# A nanobody against a sporulation protein from Eubacteriales

Target sequence: MRGQKNDDVTRTDSAGVFADALGGETLLTLIGTRAVHIENYRSILVYTDSEIRIQCRHYILSVSGKKLKICYYDKDEMKISGRLEVIRFE

Starting nanobody, numbered sequentially along the chain: QVQLVESGGGMVQPGGSLRLSCAASGFTISGNEMSWVRRAPGKGPEWVSTIFPSSNSINYADSVKGRFTISRDNAKNTLYLQMNSLKPEDTALYYCAAFDFEVRSMHWGQGTQVTVSS

Computed backbone of the complex, before any changes:
């Protein structure tokens, strides 16, 4: 039902998604509740097995759950795995 | 035992400059993300700047960009923050933070106080 609104069609424009990534917006790709891939972040601030806090340009991304770990990271991306329960923007 | 020790804080007038240092022991900074985080009186922590190891990529908070410069000296195992054009709103306790990927942990110093007032 919501997919019939014109805004949803225009939001699938791949140029708009690329511009957000190139403009420094943080991109999240969820793999069910078991992992999240994060691109274009600014810093890792808190790392525990129940909460990982990531600095983004205009907000803090909080990932809460159980047995959380950062599988890998570099300046451009990271992957968090575990039992993901809450993703909050602060 | 990992230890991060900040120094270089003090009292300065608006427009002044300070250089903060964070000496690390028991931990090598060259391969890890290093950050400065500050906490103003009565407020929560505010991220300031981060330097990454693999490319020397650097991020700044918008509030300090152009005024602050993060750097490191890997031979001395020391992180720096050069702060120029200081404003009263920069008054805070400044912490050095390290993300230690090998042990999956954050390390924090005890902070160094910066006070900007006329």
């Amino acid at each position: 039902m919501r997919g019939q609104k014109n805004d949803d069609v225009t939001r699938t424009d791949s140029a708009g998604v690329f511009a957000d990534a190139l403009g420094g917006e943080t991109l999240l790709t969820l793999i069910g509740t078991r992992a999240v891939h994060i691109e274009n972040y600014r810093s890792i601030l808190v790392y525990t097995d129940s909460e990982i806090r990531i600095q983004c340009r205009h907000y803090i991304l909080s990932v809460s759950g159980k047995k959380l770990k950062i599988c890998y990271y570099d300046k451009d991306e990271m992957k968090i795995s575990g039992r993901l329960e809450v993703i909050r923007f602060e | 035992q990992v230890q991060l020790v900040e120094s270089g804080g003090g009292m300065v007038q608006p427009g002044g400059s300070l250089r903060l240092s964070c000496a690390a022991s028991g931990f090598t900074i060259s391969g890890n993300e290093m950050s400065w985080v500050r906490r103003a009186p009565g407020k929560g922590p505010e991220w300031v700047s981060t330097i990454f190891p693999s490319s020397n990529s650097i991020n700044y908070a918008d509030s300090v960009k152009g005024r602050f410069t993060i750097s490191r000296d890997n031979a001395k195992n020391t992180l720096y923050l050069q702060m120029n054009s200081l404003k009263p709103e920069d008054t805070a306790l400044y912490y050095c933070a390290a993300f230690d990927f090998e042990v999956r942990s954050m390390h924090w110093g005890q902070g160094t106080q910066v006070t900007v007032s006329s």

All structures and binding effects described here are computed predictions, not measurements.

## CDR3 and the surface around target Tyr47 and Tyr73

The first step mutates binder arginine 104 to valine. Arg104, in CDR3, lies against target Tyr47 and hydrogen bonds to it and to the backbone of target Ile70. Predicted affinity falls, and the starting sequence remains the working design. Valine touches target Tyr47 and Thr48, but its short hydrocarbon side chain cannot form the hydrogen bonds, which probably explains the loss.

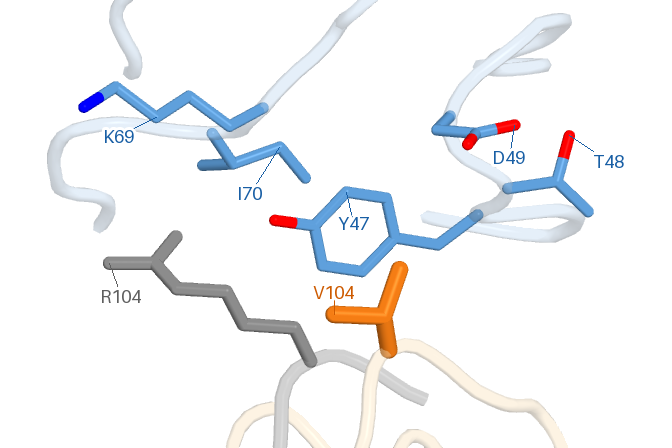
Binder arginine 104 (gray) to valine (orange), with target Tyr47, Thr48, Asp49, Lys69 and Ile70 in blue. Only one of the repeated predictions is pictured each time, with dashes for its possible hydrogen bonds; the text counts only contacts that most of the models share.

Next comes phenylalanine 99 to tyrosine, where the binder's CDR3 sets a ring among target Ile44, Tyr47, Ile70 and Tyr73. The mutation is predicted to be strongly deleterious and is dropped. The variant cannot be placed reliably on the target, so its contacts are unknown. Plausibly, this largely nonpolar site has neither room nor a partner for the added hydroxyl.

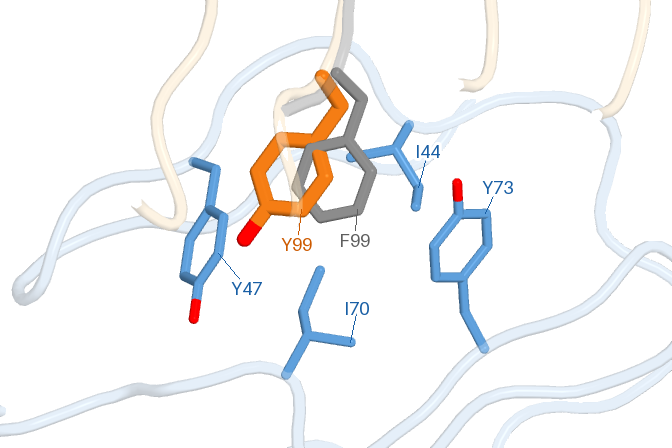
Binder phenylalanine 99 to tyrosine, overlaid on the earlier pose with target Ile44, Tyr47, Ile70 and Tyr73.

In CDR1, asparagine 32 to valine replaces a residue that only grazes target Tyr73. Predicted affinity falls, so asparagine stays. Valine makes no lasting target contact. Binder Glu33 loses its packing against target Ser43 and Ile44, and binder Met106 leaves target Val46, although binder Arg104 gains a hydrogen bond to the backbone of target Leu68. The branched side chain may act indirectly, by shifting its loop.

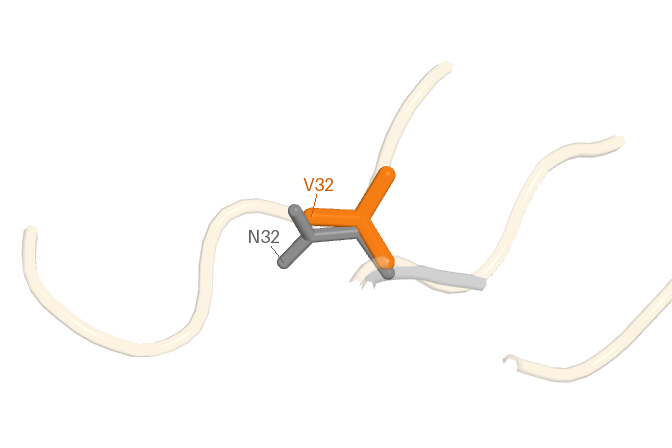
Binder asparagine 32 to valine, with the old binder overlaid on the new pose and no target residue near enough to draw.

Binder phenylalanine 99 to tyrosine is then paired with serine 105 to valine, also in CDR3. Phe99 occupies its nonpolar site, while Ser105 just brushes target Tyr47. Predicted affinity falls steeply, and neither mutation is kept. No dependable binding geometry emerges. The tyrosine could account for this alone, leaving the effect of valine unknown.

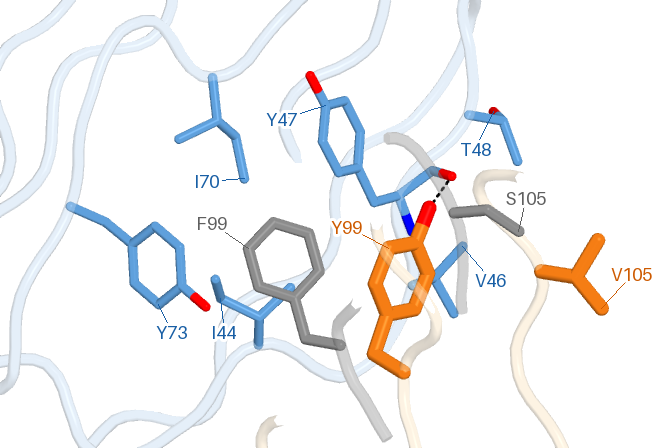
Binder phenylalanine 99 to tyrosine and serine 105 to valine, near target Ile44, Tyr47, Ile70 and Tyr73.

Phenylalanine 52 to leucine alters a CDR2 ring that rests against target Tyr41, Tyr73, Asp74 and Lys75. This step is predicted to be highly deleterious, and Phe52 remains. The modelled complex becomes too uncertain to interpret. A smaller, nonplanar side chain probably cannot replace a flat ring against the target's tyrosines and the hydrocarbon stem of its lysine.

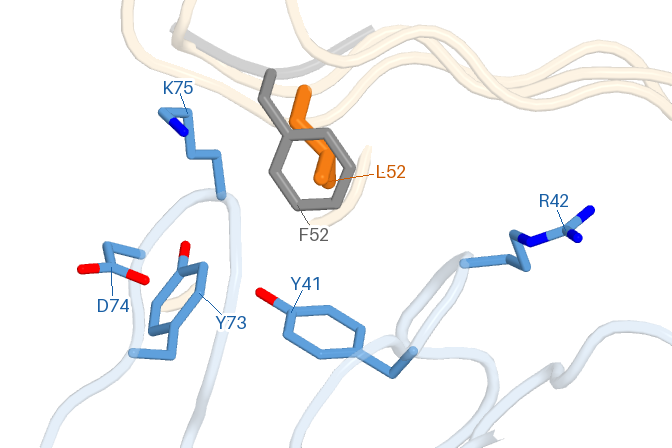
Binder phenylalanine 52 to leucine, beside target Tyr41, Arg42, Tyr73, Asp74 and Lys75.

Arginine 104 to glutamine returns to the binder residue that hydrogen bonds to target Tyr47 and the Ile70 backbone. Predicted affinity rises, and Gln104 enters the working design. Glutamine preserves those bonds and the packing against Tyr47, so the contacts alone do not explain the gain. Unlike valine, it keeps a polar tip, and it may improve on arginine by being less flexible or by removing a positive charge near target Lys69.

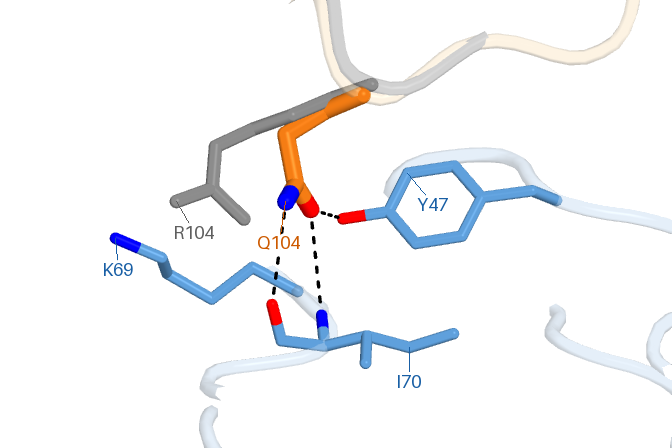
Binder arginine 104 to glutamine, with target Tyr47, Lys69 and Ile70.

## The loops surrounding target Tyr73

Binder phenylalanine 52 to tryptophan enlarges the ring that meets target Tyr41, Tyr73, Asp74 and Lys75. The mutation is predicted to be deleterious and is set aside. Tryptophan reaches the same residues, but binder Glu33 loses its packing against target Ile44 and Tyr73, along with its backbone hydrogen bond to Tyr73. The larger ring seems to fit at the expense of neighbouring CDR1.

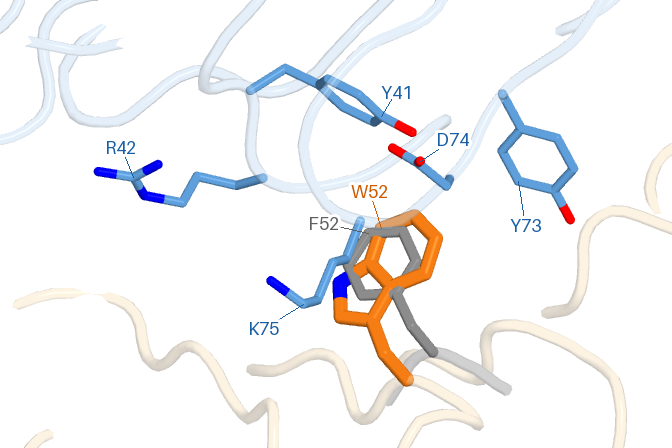
Binder phenylalanine 52 to tryptophan, among target Tyr41, Arg42, Tyr73, Asp74 and Lys75.

The following step combines glutamate 33 to methionine in CDR1 with phenylalanine 101 to leucine in CDR3. Glu33 lies against target Ser43, Ile44 and Tyr73, hydrogen bonding to Ser43, to the Ile44 backbone and, through its own backbone, to Tyr73. Phe101 covers target Ile70 through Tyr73. Together the mutations are predicted to be beneficial, and both join the working design.

Binder Met33 gives up the side-chain hydrogen bonds, but keeps the packing and the backbone bond and also reaches target Tyr41. Binder Leu101 touches only target Ile70 and Tyr73, and binder Met106 loses contact with target Ile44 and Val46. Removing a charge from a partly nonpolar surface may lower the cost of shedding water, though neither mutation can be credited separately.

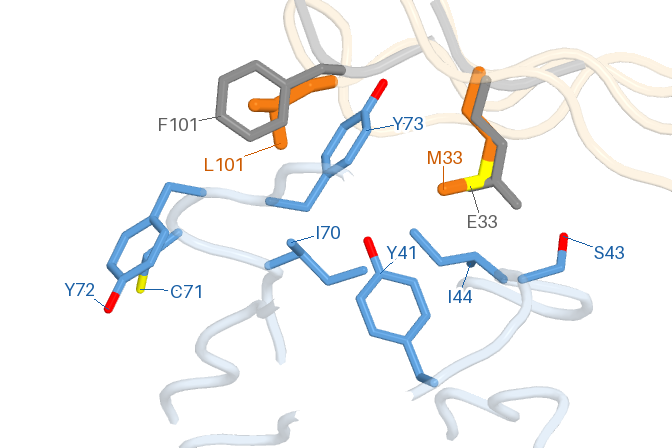
Binder glutamate 33 to methionine and phenylalanine 101 to leucine, with target Tyr41, Ser43, Ile44 and Ile70 through Tyr73.

Serine 30 to tyrosine changes a CDR1 residue with no persistent target contact. The predicted effect is neutral, and serine is retained. Tyrosine finds no partner either, suggesting that its added bulk stays outside the interface.

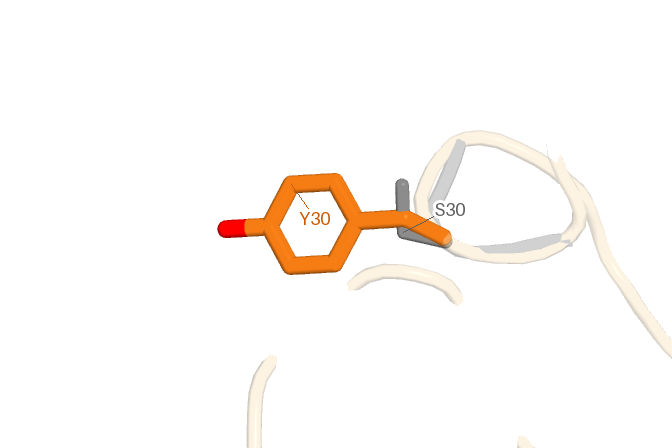
Binder serine 30 to tyrosine, with no target residue close enough to show.

In CDR3, aspartate 100 to serine also changes a residue without a stable target contact. Predicted affinity rises, and the working design takes on Ser100. Serine itself does not engage the target, but binder Met106 regains target Ile44 and Val46. A smaller, uncharged residue between binder Phe99 and Leu101 may help the loop settle against the surface.

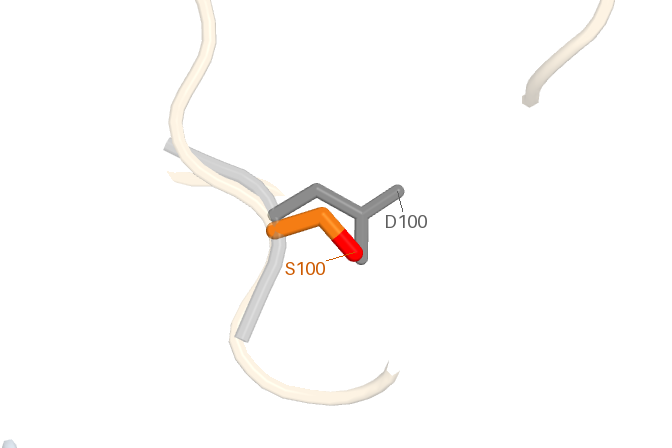
Binder aspartate 100 to serine, with no target residue in drawing range.

## CDR1, CDR2 and the target strand at Arg42 to Ile44

Threonine 50 to isoleucine replaces a CDR2 residue that touches target Ser43 and hydrogen bonds to it. Predicted affinity falls sharply, so threonine stays. Isoleucine keeps the contact without the bond, and binder Ser35 also loses its bond to Ser43. New interactions do not compensate: binder Trp47 hydrogen bonds to Ser43, binder Asp62 forms a salt bridge with target Arg42, and binder Leu101 reaches target Tyr72. The target serine appears to need small hydroxyl-bearing partners around it.

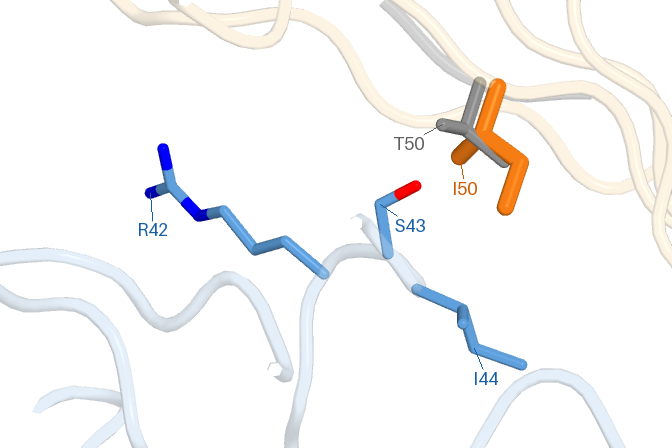
Binder threonine 50 to isoleucine, facing target Arg42, Ser43 and Ile44.

Glycine 31 to aspartate and methionine 33 to leucine come together in CDR1. Gly31 has no regular target partner, while Met33 at this stage rests on target Ile44 and Tyr73, with a hydrogen bond from its backbone to the latter. The pair is predicted to be neutral and is not adopted. Asp31 stays clear of the target and Leu33 reproduces methionine's contacts, although binder Met106 slips off target Ile44 and Val46. Leucine may be an adequate nonpolar substitute, but offsetting effects cannot be excluded.

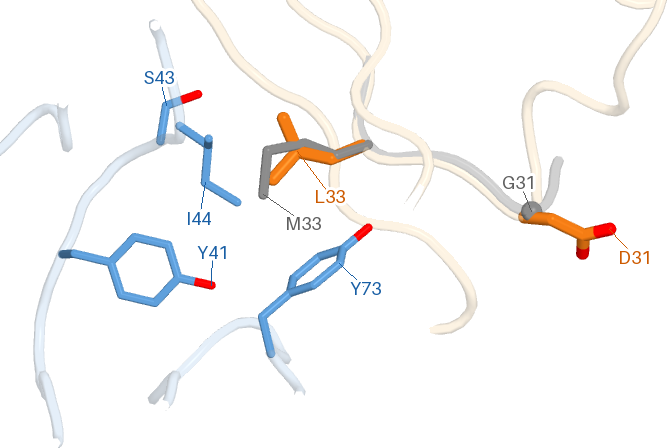
Binder glycine 31 to aspartate and methionine 33 to leucine, with target Tyr41, Ser43, Ile44 and Tyr73.

The next step joins binder asparagine 32 to proline with phenylalanine 52 to valine. Asn32 skims target Tyr73, whereas Phe52 contacts target Tyr41 and Tyr73 through Lys75. The combination is predicted to be severely deleterious and is discarded. No trustworthy placement is found. Loss of the aromatic ring is a likely cause, given the earlier leucine variant, though proline may also distort CDR1.

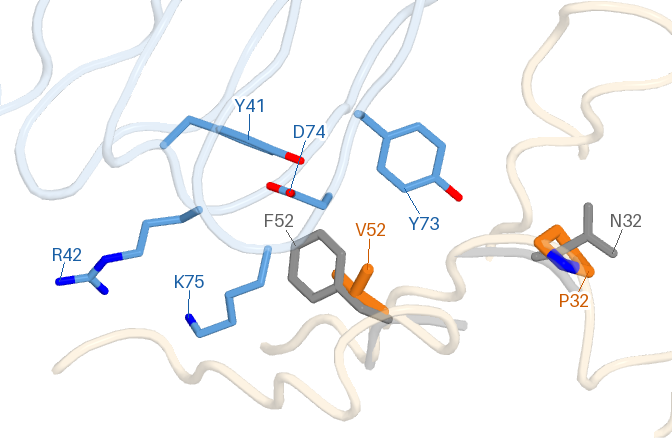
Binder asparagine 32 to proline and phenylalanine 52 to valine, overlaid on the earlier pose near target Tyr41, Arg42 and Tyr73 through Lys75.

Isoleucine 58 to glutamate puts a charge at a CDR2 position that makes no sustained target contact. Predicted affinity is essentially unchanged, and the working design keeps isoleucine. Glutamate also stays out of contact, presumably leaving its charge in water.

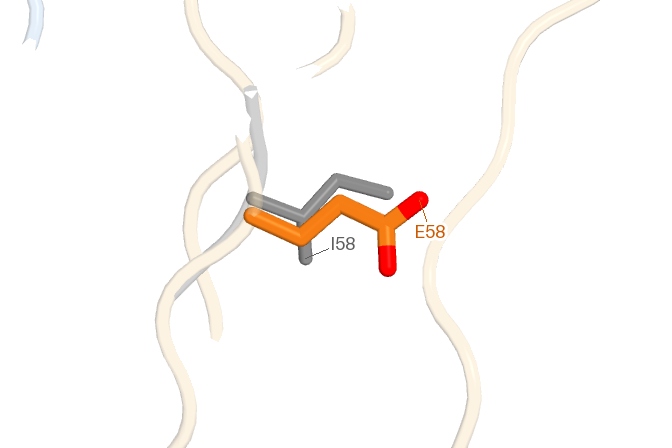
Binder isoleucine 58 to glutamate, with no target residue near enough to appear.

Beside it, binder asparagine 59 to tyrosine replaces an amide that lies against target Arg42 and hydrogen bonds to its backbone. Here predicted affinity falls, and Asn59 is retained. Tyrosine touches Arg42 without making the bond. Binder Thr50 switches its hydrogen bond from target Ser43 to the Arg42 backbone, and binder Trp47 loses target Ser43 and Leu45. Binder Leu101 gains target Tyr72, but binder Lys65 approaches the like charge of target Arg57. The bulky ring probably displaces the polar network along this strand.

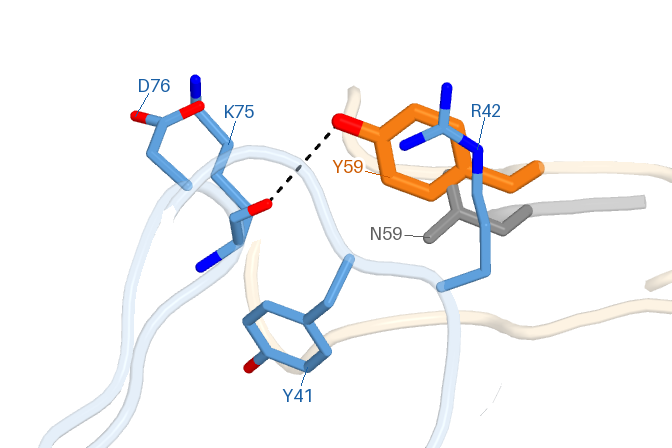
Binder asparagine 59 to tyrosine, near target Tyr41, Arg42, Lys75 and Asp76.

## CDR3 along target Ile44 to Tyr47

Binder methionine 106 to proline changes a CDR3 side chain that stretches across target Ile44, Leu45, Val46 and Tyr47. A large fall in predicted affinity follows, and methionine stays. Proline makes only glancing contact with Leu45 and Val46. Binder Gln104 loses its hydrogen bonds to target Tyr47 and Ile70, and binder Met33 its backbone bond to target Tyr73. In exchange, Gln104 touches target Thr48, and the backbones of binder Ser105 and target Tyr47 form a hydrogen bond. Proline likely both removes nonpolar surface and reshapes the loop.

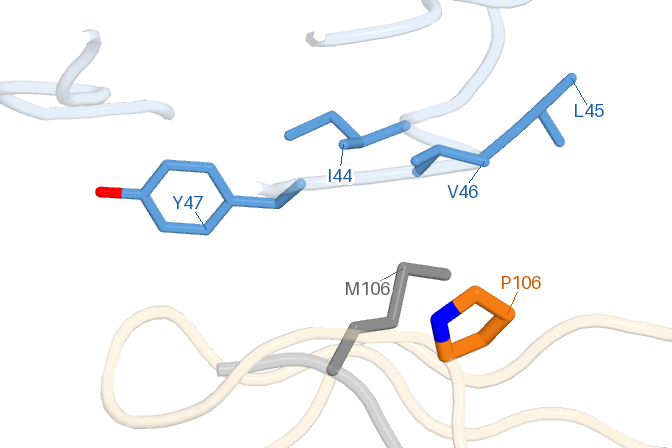
Binder methionine 106 to proline, against target Ile44, Leu45, Val46 and Tyr47.

Binder phenylalanine 52 to tryptophan is then combined with methionine 106 to phenylalanine. Phe52 meets target Tyr41 and Tyr73 through Lys75, and Met106 spans target Ile44 through Tyr47. The step is predicted to be strongly deleterious, leaving the working design as it is. Trp52 adds target Arg42 to its contacts, while Phe106 misses Val46. Binder Thr50 replaces binder Asn59 in bonding to the Arg42 backbone and loses its packing against target Ser43, and binder Trp47 leaves target Leu45. Tryptophan alone costs less in an earlier background, so the extra bulk at 106 may compound a poor fit.

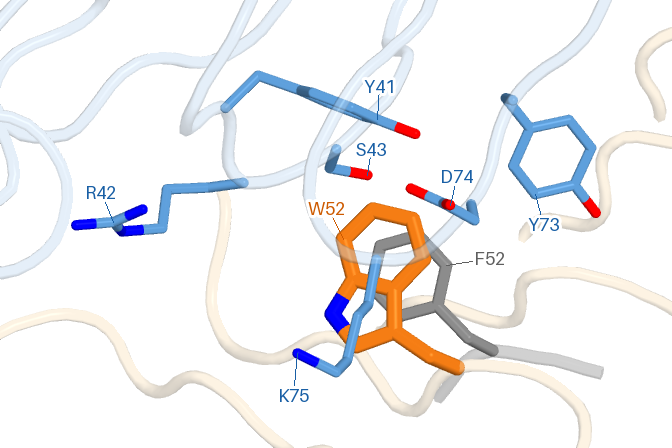
Binder phenylalanine 52 to tryptophan, with target Tyr41, Arg42, Ser43, Tyr73, Asp74 and Lys75.

## The whole interface

The best design carries arginine 104 to glutamine, glutamate 33 to methionine, phenylalanine 101 to leucine and aspartate 100 to serine. Its predicted affinity is far above that of the starting nanobody, and its interface is modelled with confidence.

Final sequence: QVQLVESGGGMVQPGGSLRLSCAASGFTISGNMMSWVRRAPGKGPEWVSTIFPSSNSINYADSVKGRFTISRDNAKNTLYLQMNSLKPEDTALYYCAAFSLEVQSMHWGQGTQVTVSS

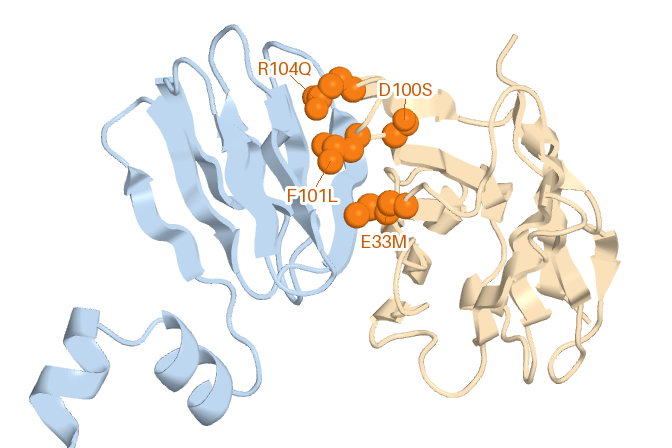
The final complex, with the target pale blue, the binder pale orange and the side chains that differ from the start as orange spheres.

The predictions favor a closely fitted nonpolar surface over target Ile44, Tyr47, Ile70 and Tyr73. On the binder, this means phenylalanine at 52 and 99 and a flexible methionine at 106. Methionine at 33 and leucine at 101 are favored as a pair, and leucine may also serve at 33.

Around this core they favor uncharged hydrogen-bonding groups: binder Thr50 and Ser35 at target Ser43, binder Asn59 at the backbone of target Arg42, and binder Gln104 at target Tyr47 and the Ile70 backbone. Serine is preferred to aspartate at binder position 100, apparently indirectly. The binder's framework adds packing from Trp47, a backbone hydrogen bond from Tyr60 and a salt bridge from Asp62 to target Arg57, though these residues, like Ser35, are never varied.

The predictions disfavor shrinking or enlarging the binder's ring at 52, adding a hydroxyl at 99, removing the polar groups at 50 or 104, and placing valine at 32, tyrosine at 59 or proline at 106. Added bulk at 30 or charge at 58 brings no predicted gain.